# Designing a nanobody against a DUF6894 family protein

A valine stands out among the charged residues of a surface loop in the target, a DUF6894 family protein from Mesorhizobium liriopis. It offers a small hydrophobic foothold to the binder, a nanobody.

Target sequence: MPRYFFSEFFNGGRVIDDVGKECASDADARREAVEALVPAALKANADLAGKGAYSIHVTDETGRVLFIATLSVFPLDQETTNA

Starting binder sequence: QVQLVESGGGLVQAGDSLRLSCAASGRIDSDYVMAWFRQAPGKEREFVAAIEWSGDDTYYADSVRGRFTISKDNAKNTVNLRMNSLKSEDTAIYYCAAGEWTGGRARFRAEDFDYWGQGTQVTVSS

This is the structural model for those sequences.
Amino acid sequence: MPRYFFSEFFNGGRVIDDVGKECASDADARREAVEALVPAALKANADLAGKGAYSIHVTDETGRVLFIATLSVFPLDQETTNA
Amino acid sequence: QVQLVESGGGLVQAGDSLRLSCAASGRIDSDYVMAWFRQAPGKEREFVAAIEWSGDDTYYADSVRGRFTISKDNAKNTVNLRMNSLKSEDTAIYYCAAGEWTGGRARFRAEDFDYWGQGTQVTVSS
């Protein structure tokens, strides 16, 4: 099966996946990333209070980014209203 | 609660094969991953291989890919590591570990694992 890599990117850090996971298809790899999004963001202790977002970049064995899954919390207070 | 006990370490020559075994006592949750780590003198523990407990998906560090094979037996509550084409660089204490798996994210750092065995020494003479 093809191997996919799930690197994490967030404000204040990143975790590069140099191990990878075999998935049956691009669709399965996308599903894996979406299912991991919330629990991985919580483990990363990502700061989502500001403009930050937590992302998982899914890449193939050649390093090409196939898709990105993103979790963000967007404040609607003063920054949204006044900007 | 899970207790892990490794066995099968020893002294071998470069090019040899060796089989490590990890016996788990207690219940391993279906969403756990079982892994092998190793620690060479003066270095931090490094990831070697992992296997999902509920499925058959396996994971390897690049330094061992193609030479080592992780396998499991859920009925016997064991995880095995067959090490082929051993090199002097493989000399280390090998640890069995268990931790909660979060799906498609590959975080195989020691801090992500909840349970650890005592370790078994593997020495590869050149």

All structures and binding effects here are inferred by computation, not observed. Numbering is sequential along each chain and follows no antibody scheme. Target residues are marked as such, and all others belong to the binder.

At the start, Phe47, Tyr59 and Phe108 surround that valine, target Val19, while Arg65 hydrogen-bonds to its backbone. In CDR2, the second binding loop, Asp57 forms a salt bridge with target Lys21. In CDR3, Arg107 forms one with target Glu8. Each variant is made from, and compared with, the best design so far, called the current lead.

Variant 1. Problem: Is a variant with leucine in place of Gly104, glycine in place of Ala106 and asparagine in place of Asp112 a predicted downgrade from the starting design? Solution: No, an upgrade, and it becomes the current lead. Within CDR3, Gly104 only grazes target Ala36, whereas leucine rests against target Glu8, Ala40 and Ile56, plausibly filling space between helix and strands. Position 106 loosens its contact with target Asp17, and position 112 has no lasting contact either way. Glu100 and Arg105 gain salt bridges to target Lys43 and Asp17 respectively, and Arg105 takes over packing against target Val19 from Phe108. No single replacement can be given the credit.

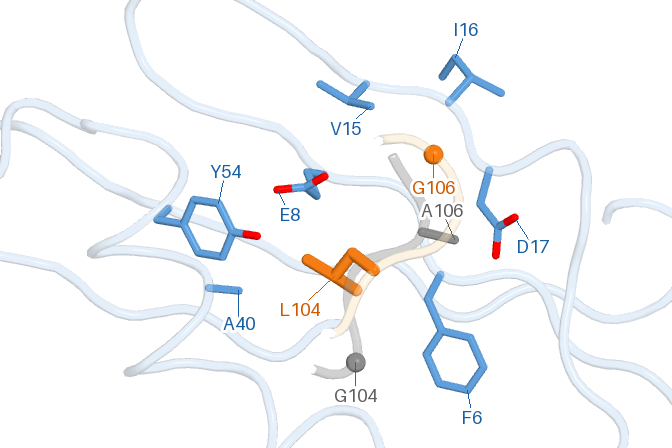
Leucine in place of Gly104 and glycine in place of Ala106 near target Glu8, Asp17 and Ala40, with the old binder laid onto the new pose (old side chains gray, new orange, target blue). In every panel, a dashed line is a polar contact in that particular model; some don't hold up in repeat predictions, and the text doesn't count them.

Variant 2. Problem: State whether valine in place of Met34, proline in place of Glu100 and valine in place of Leu104 are together favourable or unfavourable for predicted binding. Solution: Strongly unfavourable. No reliable pose emerges, so only the old contacts offer clues. Proline cannot keep Glu100's salt bridge to target Lys43, and the shorter valine may not reach target Ile56. Met34, in CDR1, has no regular target contact.

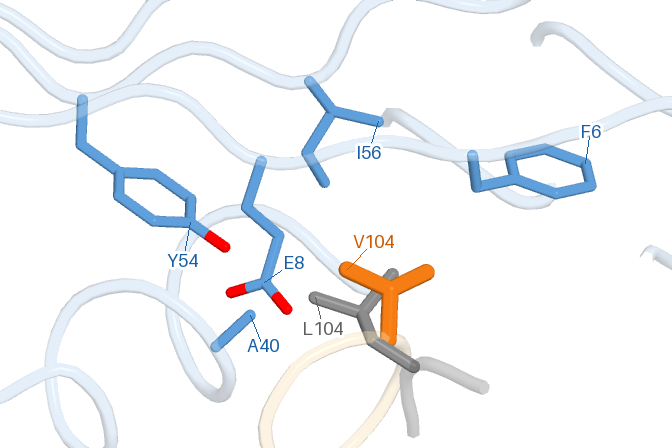
Valine in place of Leu104, with target Glu8, Ala40 and Ile56.

Variant 3. Problem: What is the predicted effect on binding of arginine in place of Asp57? Solution: Negative, by a wide margin. The CDR2 aspartate pairs with target Lys21, while the variant cannot be placed with confidence. Setting a long, positive side chain beside that lysine probably turns attraction into repulsion.

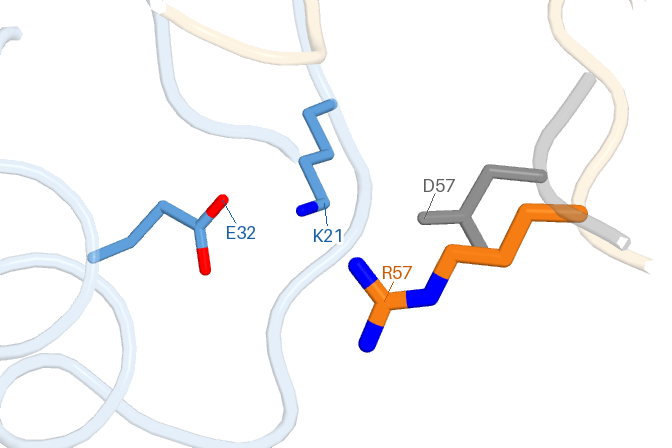
Arginine in place of Asp57, with target Lys21 and Glu32.

Variant 4. Problem: Should arginine in place of Leu104, proline in place of Gly106 and leucine in place of Phe108 be considered a computed downgrade? Solution: Yes, a large one, with no dependable pose. Arginine brings charge to the largely nonpolar patch at target Ala40 and Ile56, and proline may restrict the backbone beside target Val15, Ile16 and Asp17. Phe108 only brushes target Val19 in the current lead. The three effects cannot be separated.

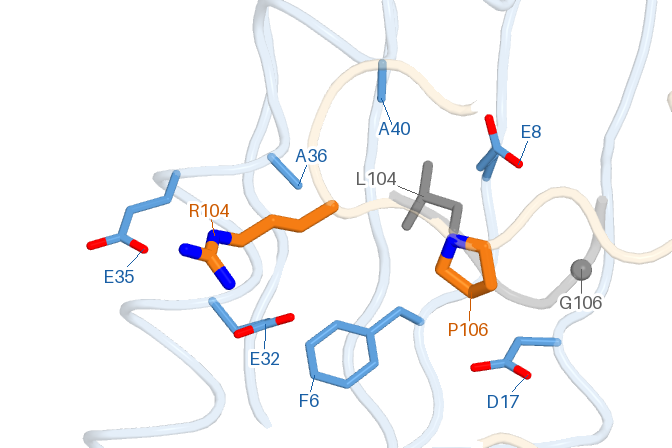
Arginine in place of Leu104 and proline in place of Gly106, laid onto the earlier pose near target Glu8, Asp17 and Ala40.

Variant 5. Problem: Are tyrosine in place of Glu100, serine in place of Thr102 and lysine in place of Arg105 expected to be favourable or unfavourable for binding? Solution: Very unfavourable, and the new contacts are uncertain. Tyrosine removes the charge that pairs with target Lys43, a residue Thr102 only skims. Lysine stays positive but may fit differently from arginine along target Asp17, Val19 and Gly20. Any of these could contribute.

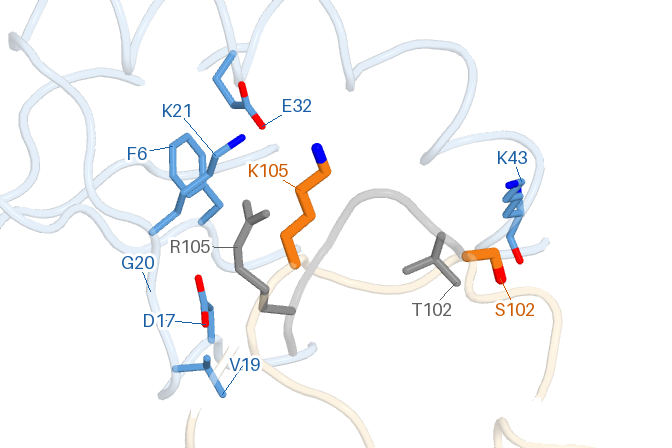
Lysine in place of Arg105 and serine in place of Thr102, laid onto the earlier pose near target Asp17, Val19 and Lys43.

Variant 6. Problem: What is the modelled effect on binding of aspartate in place of Glu100, phenylalanine in place of Arg107 and tyrosine in place of Phe108? Solution: Strongly negative, leaving the pose unresolved. Phenylalanine cannot reproduce Arg107's salt bridge to target Glu8, aspartate has less reach toward target Lys43, and tyrosine adds a hydroxyl near target Val19. This variant alone cannot show which matters most.

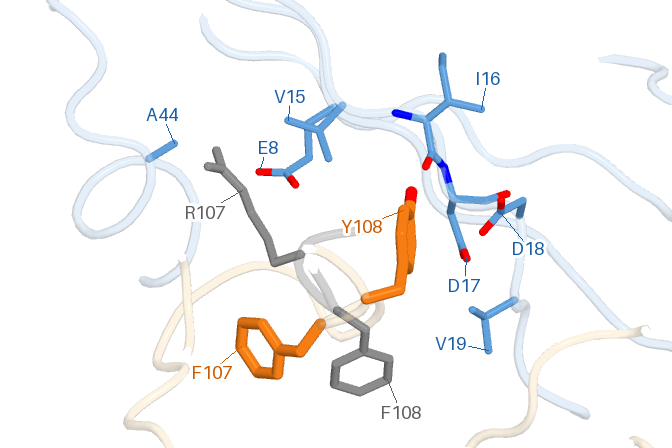
Phenylalanine in place of Arg107 and tyrosine in place of Phe108, laid onto the earlier pose near target Glu8, Val15 and Val19.

Variant 7. Problem: Is tyrosine in place of Arg105 a predicted downgrade from the current lead? Solution: Yes, a downgrade. Arg105 lies across target Phe6, Val19, Gly20 and Lys21 and forms a salt bridge with target Asp17. The variant has no trustworthy placement, but a broad, rigid ring may fit this stretch less easily than a flexible chain.

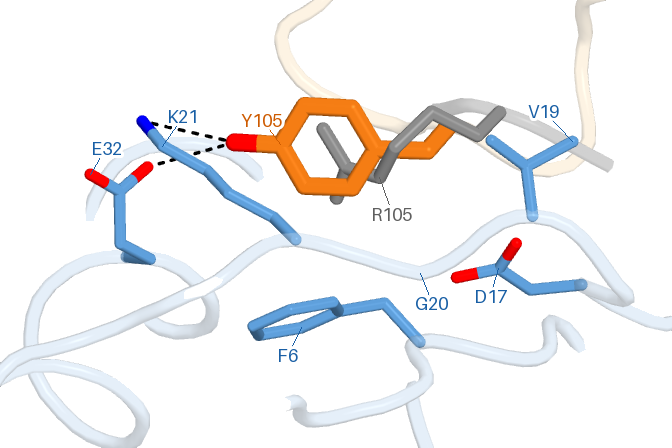
Tyrosine in place of Arg105, with target Asp17, Val19 and Lys21.

Variant 8. Problem: State whether aspartate in place of Trp101 is favourable or unfavourable for predicted binding. Solution: Unfavourable. Trp101 makes only glancing contact with target Lys43, and the variant's pose is uncertain, so contacts do not explain the loss. The large ring may help support the shape of CDR3.

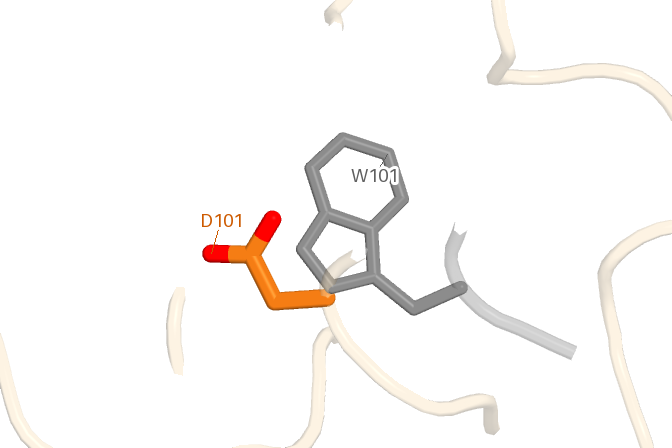
Aspartate in place of Trp101, with no target residue close enough to draw.

Variant 9. Problem: What is the computed effect on binding of glycine in place of Arg107? Solution: Negative. Arg107 pairs with target Glu8 and leans on target Val15, and without it no clear pose is found. Glycine has no side chain to offer either partner and may also make the loop too flexible.

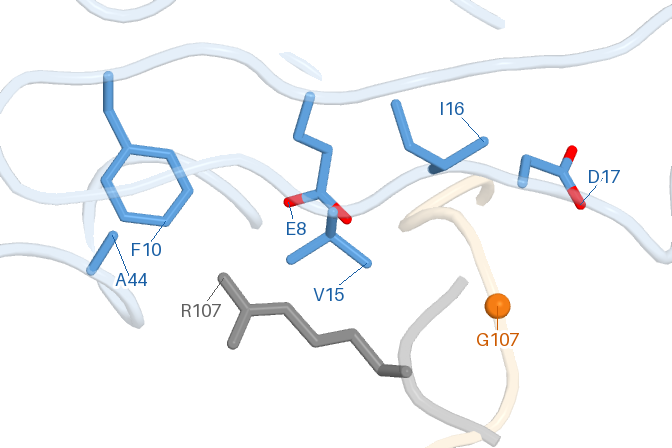
Glycine in place of Arg107, with target Glu8, Val15 and Ala44.

Variant 10. Problem: Should we expect leucine in place of Thr102 to be a downgrade? Solution: Yes, a predicted downgrade. Thr102 only just reaches target Lys43, and the leucine's contacts cannot be assigned reliably. The cause is unclear, though a larger hydrophobic group may be poorly suited beside that charge.

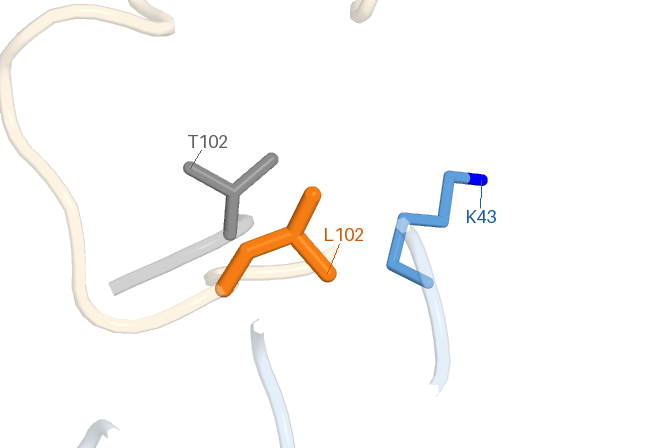
Leucine in place of Thr102, with target Lys43.

Variant 11. Problem: State whether proline in place of Ala110 is favourable or unfavourable for modelled binding. Solution: Favourable, and this variant becomes the current lead. Neither residue keeps in touch with the target, so direct contacts do not account for the gain. Proline restricts backbone rotation and may steady CDR3 in a useful shape.

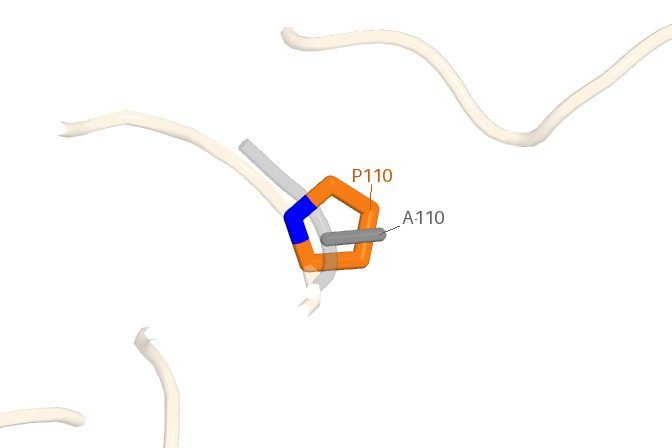
Proline in place of Ala110, with no target residue close enough to draw.

Variant 12. Problem: What is the predicted effect on binding of proline in place of Arg105? Solution: Positive, and the replacement joins the current lead. Arg105 has salt bridges to target Asp17 and, by now, target Glu32, but also sits near the like charge of target Lys21. Proline gives up both bridges and nestles against target Asp17, Val19 and Gly20. Glu52 gains a salt bridge to target Lys21, Glu52's framework neighbour in the interface, Asp62, gains one to target Arg3, and Leu104 reaches target Phe6, while Arg107 leaves target Val15. A compact, stiffer turn and less repulsion plausibly outweigh the losses.

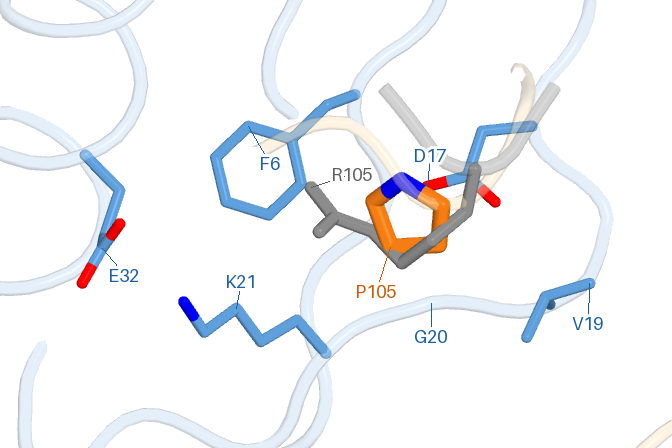
Proline in place of Arg105, with target Asp17, Val19, Gly20 and Lys21.

Variant 13. Problem: Is isoleucine in place of Phe108 a computed downgrade? Solution: No, essentially a lateral move, and Phe108 stays. Isoleucine loses the ring's contact with target Val19, and Arg107 loses a hydrogen bond to the backbone of target Ala40. New packing of Asp57 against target Lys21 and of Arg107 against target Val15 may compensate.

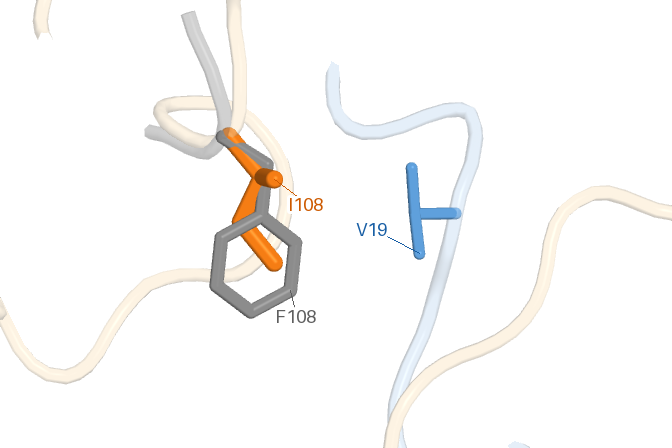
Isoleucine in place of Phe108, with target Val19.

Variant 14. Problem: Are histidine in place of Pro105, tyrosine in place of Arg107 and valine in place of Phe108 favourable or unfavourable for predicted binding? Solution: Highly unfavourable, with no convincing pose. The variant removes the proline lying against the target loop, the arginine engaging target Glu8 and Ala40, and the ring beside target Val19. Disturbing loop shape and polar pairing together may be too much, though no single cause is isolated.

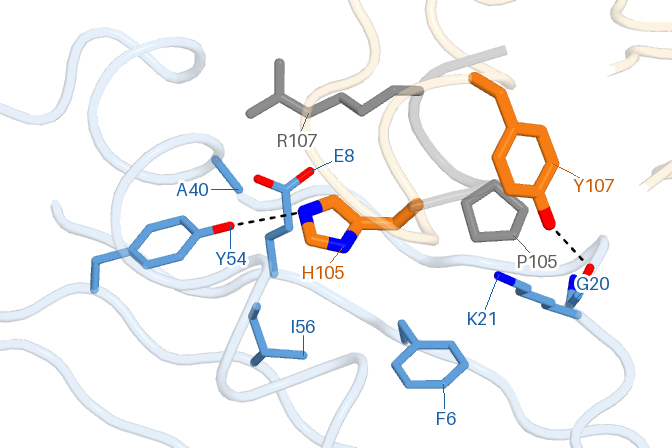
Histidine in place of Pro105 and tyrosine in place of Arg107, with target Glu8, Gly20 and Ala40.

Variant 15. Problem: What is the expected effect on binding of tyrosine in place of Phe108? Solution: Sharply negative. Position 108 loses contact with target Val19, and Glu52 loses its salt bridge to target Lys21. Isoleucine gives up the same valine contact at no evident cost, so that alone is an unlikely explanation. The added hydroxyl may be hard to accommodate and shift the surrounding interface.

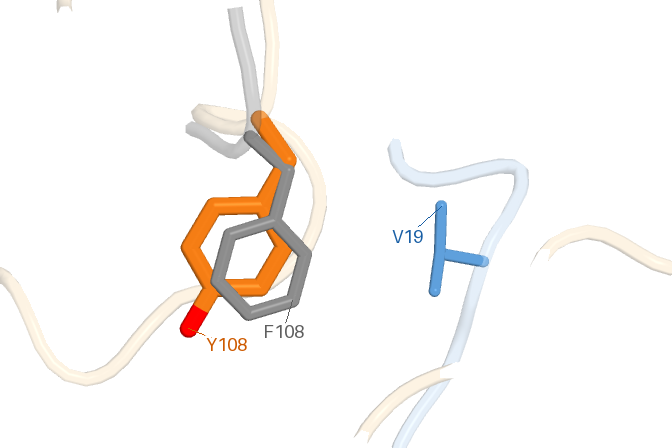
Tyrosine in place of Phe108, with target Val19.

Variant 16. Problem: Should aspartate in place of Leu104 be considered a predicted downgrade? Solution: Yes, a severe one, and the binder's placement becomes uncertain. Leu104 sits among target Phe6, Glu8, Ala36 and Ile56. Aspartate would probably bury a negative charge in mostly nonpolar surroundings, next to a glutamate that repels it.

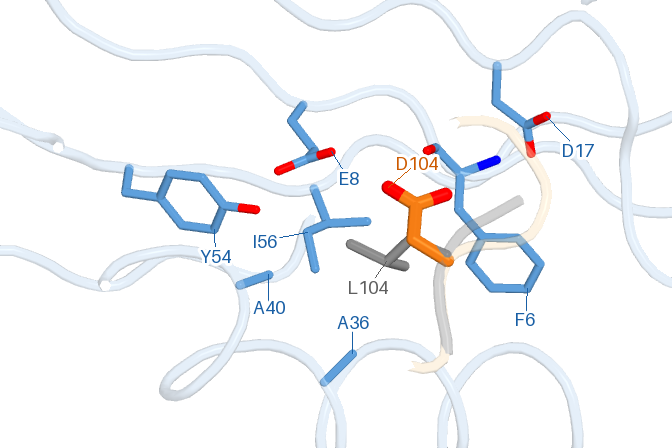
Aspartate in place of Leu104, laid onto the earlier pose near target Phe6, Glu8, Ala36 and Ile56.

Variant 17. Problem: State whether glutamine in place of Asp57 is favourable or unfavourable for computed binding. Solution: Neither; it looks neutral and is not carried forward. Asp57 now only grazes target Lys21, whereas glutamine rests against it. Tyr59 gains contact with target Val19, but Gly106 loses its backbone hydrogen bond to target Asp17. With Glu52 pairing with the lysine, a negative charge at position 57 seems dispensable.

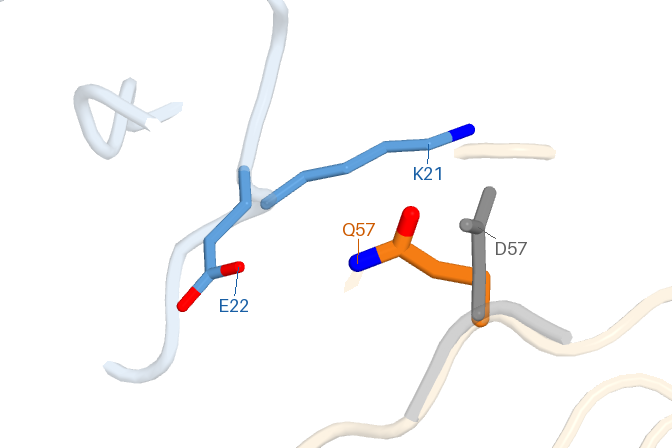
Glutamine in place of Asp57, with target Lys21 and Glu22.

Variant 18. Problem: What is the modelled effect on binding of glutamate in place of Thr102, leucine in place of Gly106 and lysine in place of Arg107? Solution: Strongly negative, without a reliable pose. Leucine may crowd the turn where Gly106 hydrogen-bonds to target Asp17, and lysine may not engage both target Glu8 and Ala40 as arginine does. Thr102 has only faint contacts with target Ala36 and Lys43. Each replacement's share is unknown.

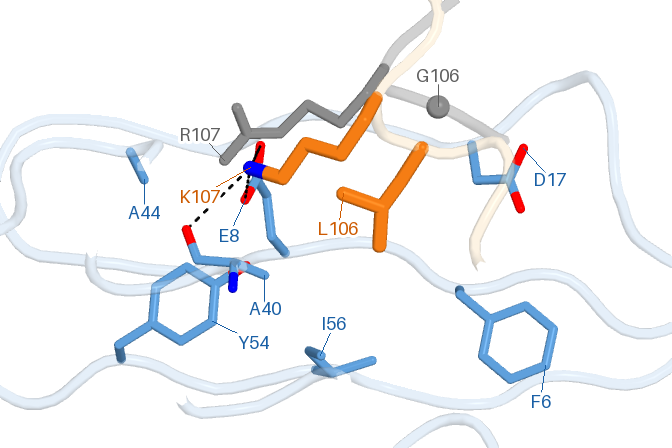
Lysine in place of Arg107 and leucine in place of Gly106, with target Glu8, Asp17 and Ala40.

Variant 19. Problem: Is histidine in place of Arg107 a predicted downgrade? Solution: No, roughly a lateral move, and Arg107 stays. Histidine still touches target Glu8, with a hydrogen bond replacing the salt bridge. Contacts with target Ala40 and Ala44 lapse, as does Gly106's hydrogen bond to target Asp17. A polar partner for the glutamate may matter more than a full positive charge.

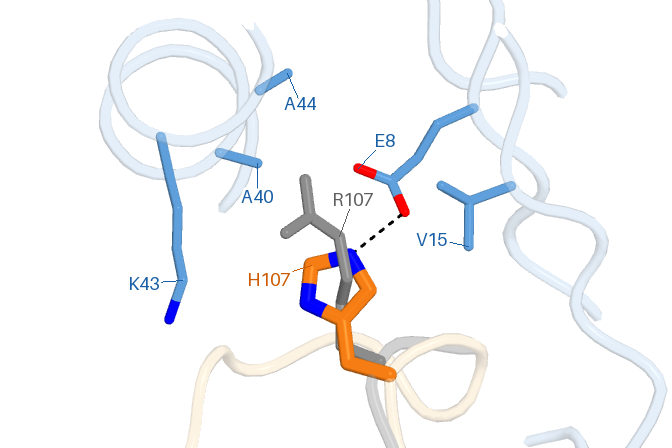
Histidine in place of Arg107, with target Glu8, Ala40 and Ala44.

The best design overall is variant 12: QVQLVESGGGLVQAGDSLRLSCAASGRIDSDYVMAWFRQAPGKEREFVAAIEWSGDDTYYADSVRGRFTISKDNAKNTVNLRMNSLKSEDTAIYYCAAGEWTGLPGRFRPENFDYWGQGTQVTVSS

It carries leucine in place of Gly104, proline in place of Arg105, glycine in place of Ala106, proline in place of Ala110 and asparagine in place of Asp112. Its predicted binding is far better than the starting design's, with moderate confidence in the modelled interface.

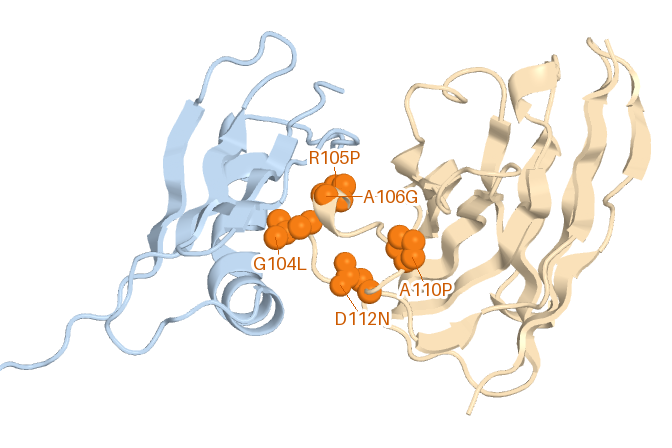
The whole final complex, with the target pale blue, the binder pale orange and side chains that differ from the start as orange spheres.

For this target, the predictions favour an interface centred on CDR3. They call for a hydrophobic leucine at 104 against target Phe6, Ala36 and Ile56, a compact proline at 105 against target Val19 and Gly20, and arginine or histidine at 107 to engage target Glu8. Proline at 110 helps without direct contact. Gly106 and Glu100 meet target Asp17 and Lys43 respectively, though neither position is tested alone. Around this core, Phe47 and Phe108 cover target Val19, with isoleucine tolerated at 108, while the acidic Glu52 and Asp62 pair with target Lys21 and Arg3.

The predictions disfavour arginine at 57, aspartate at 104, tyrosine at 105 or 108, and glycine at 107. They also argue against aspartate at 101 and leucine at 102, even though the original residues there scarcely reach the target.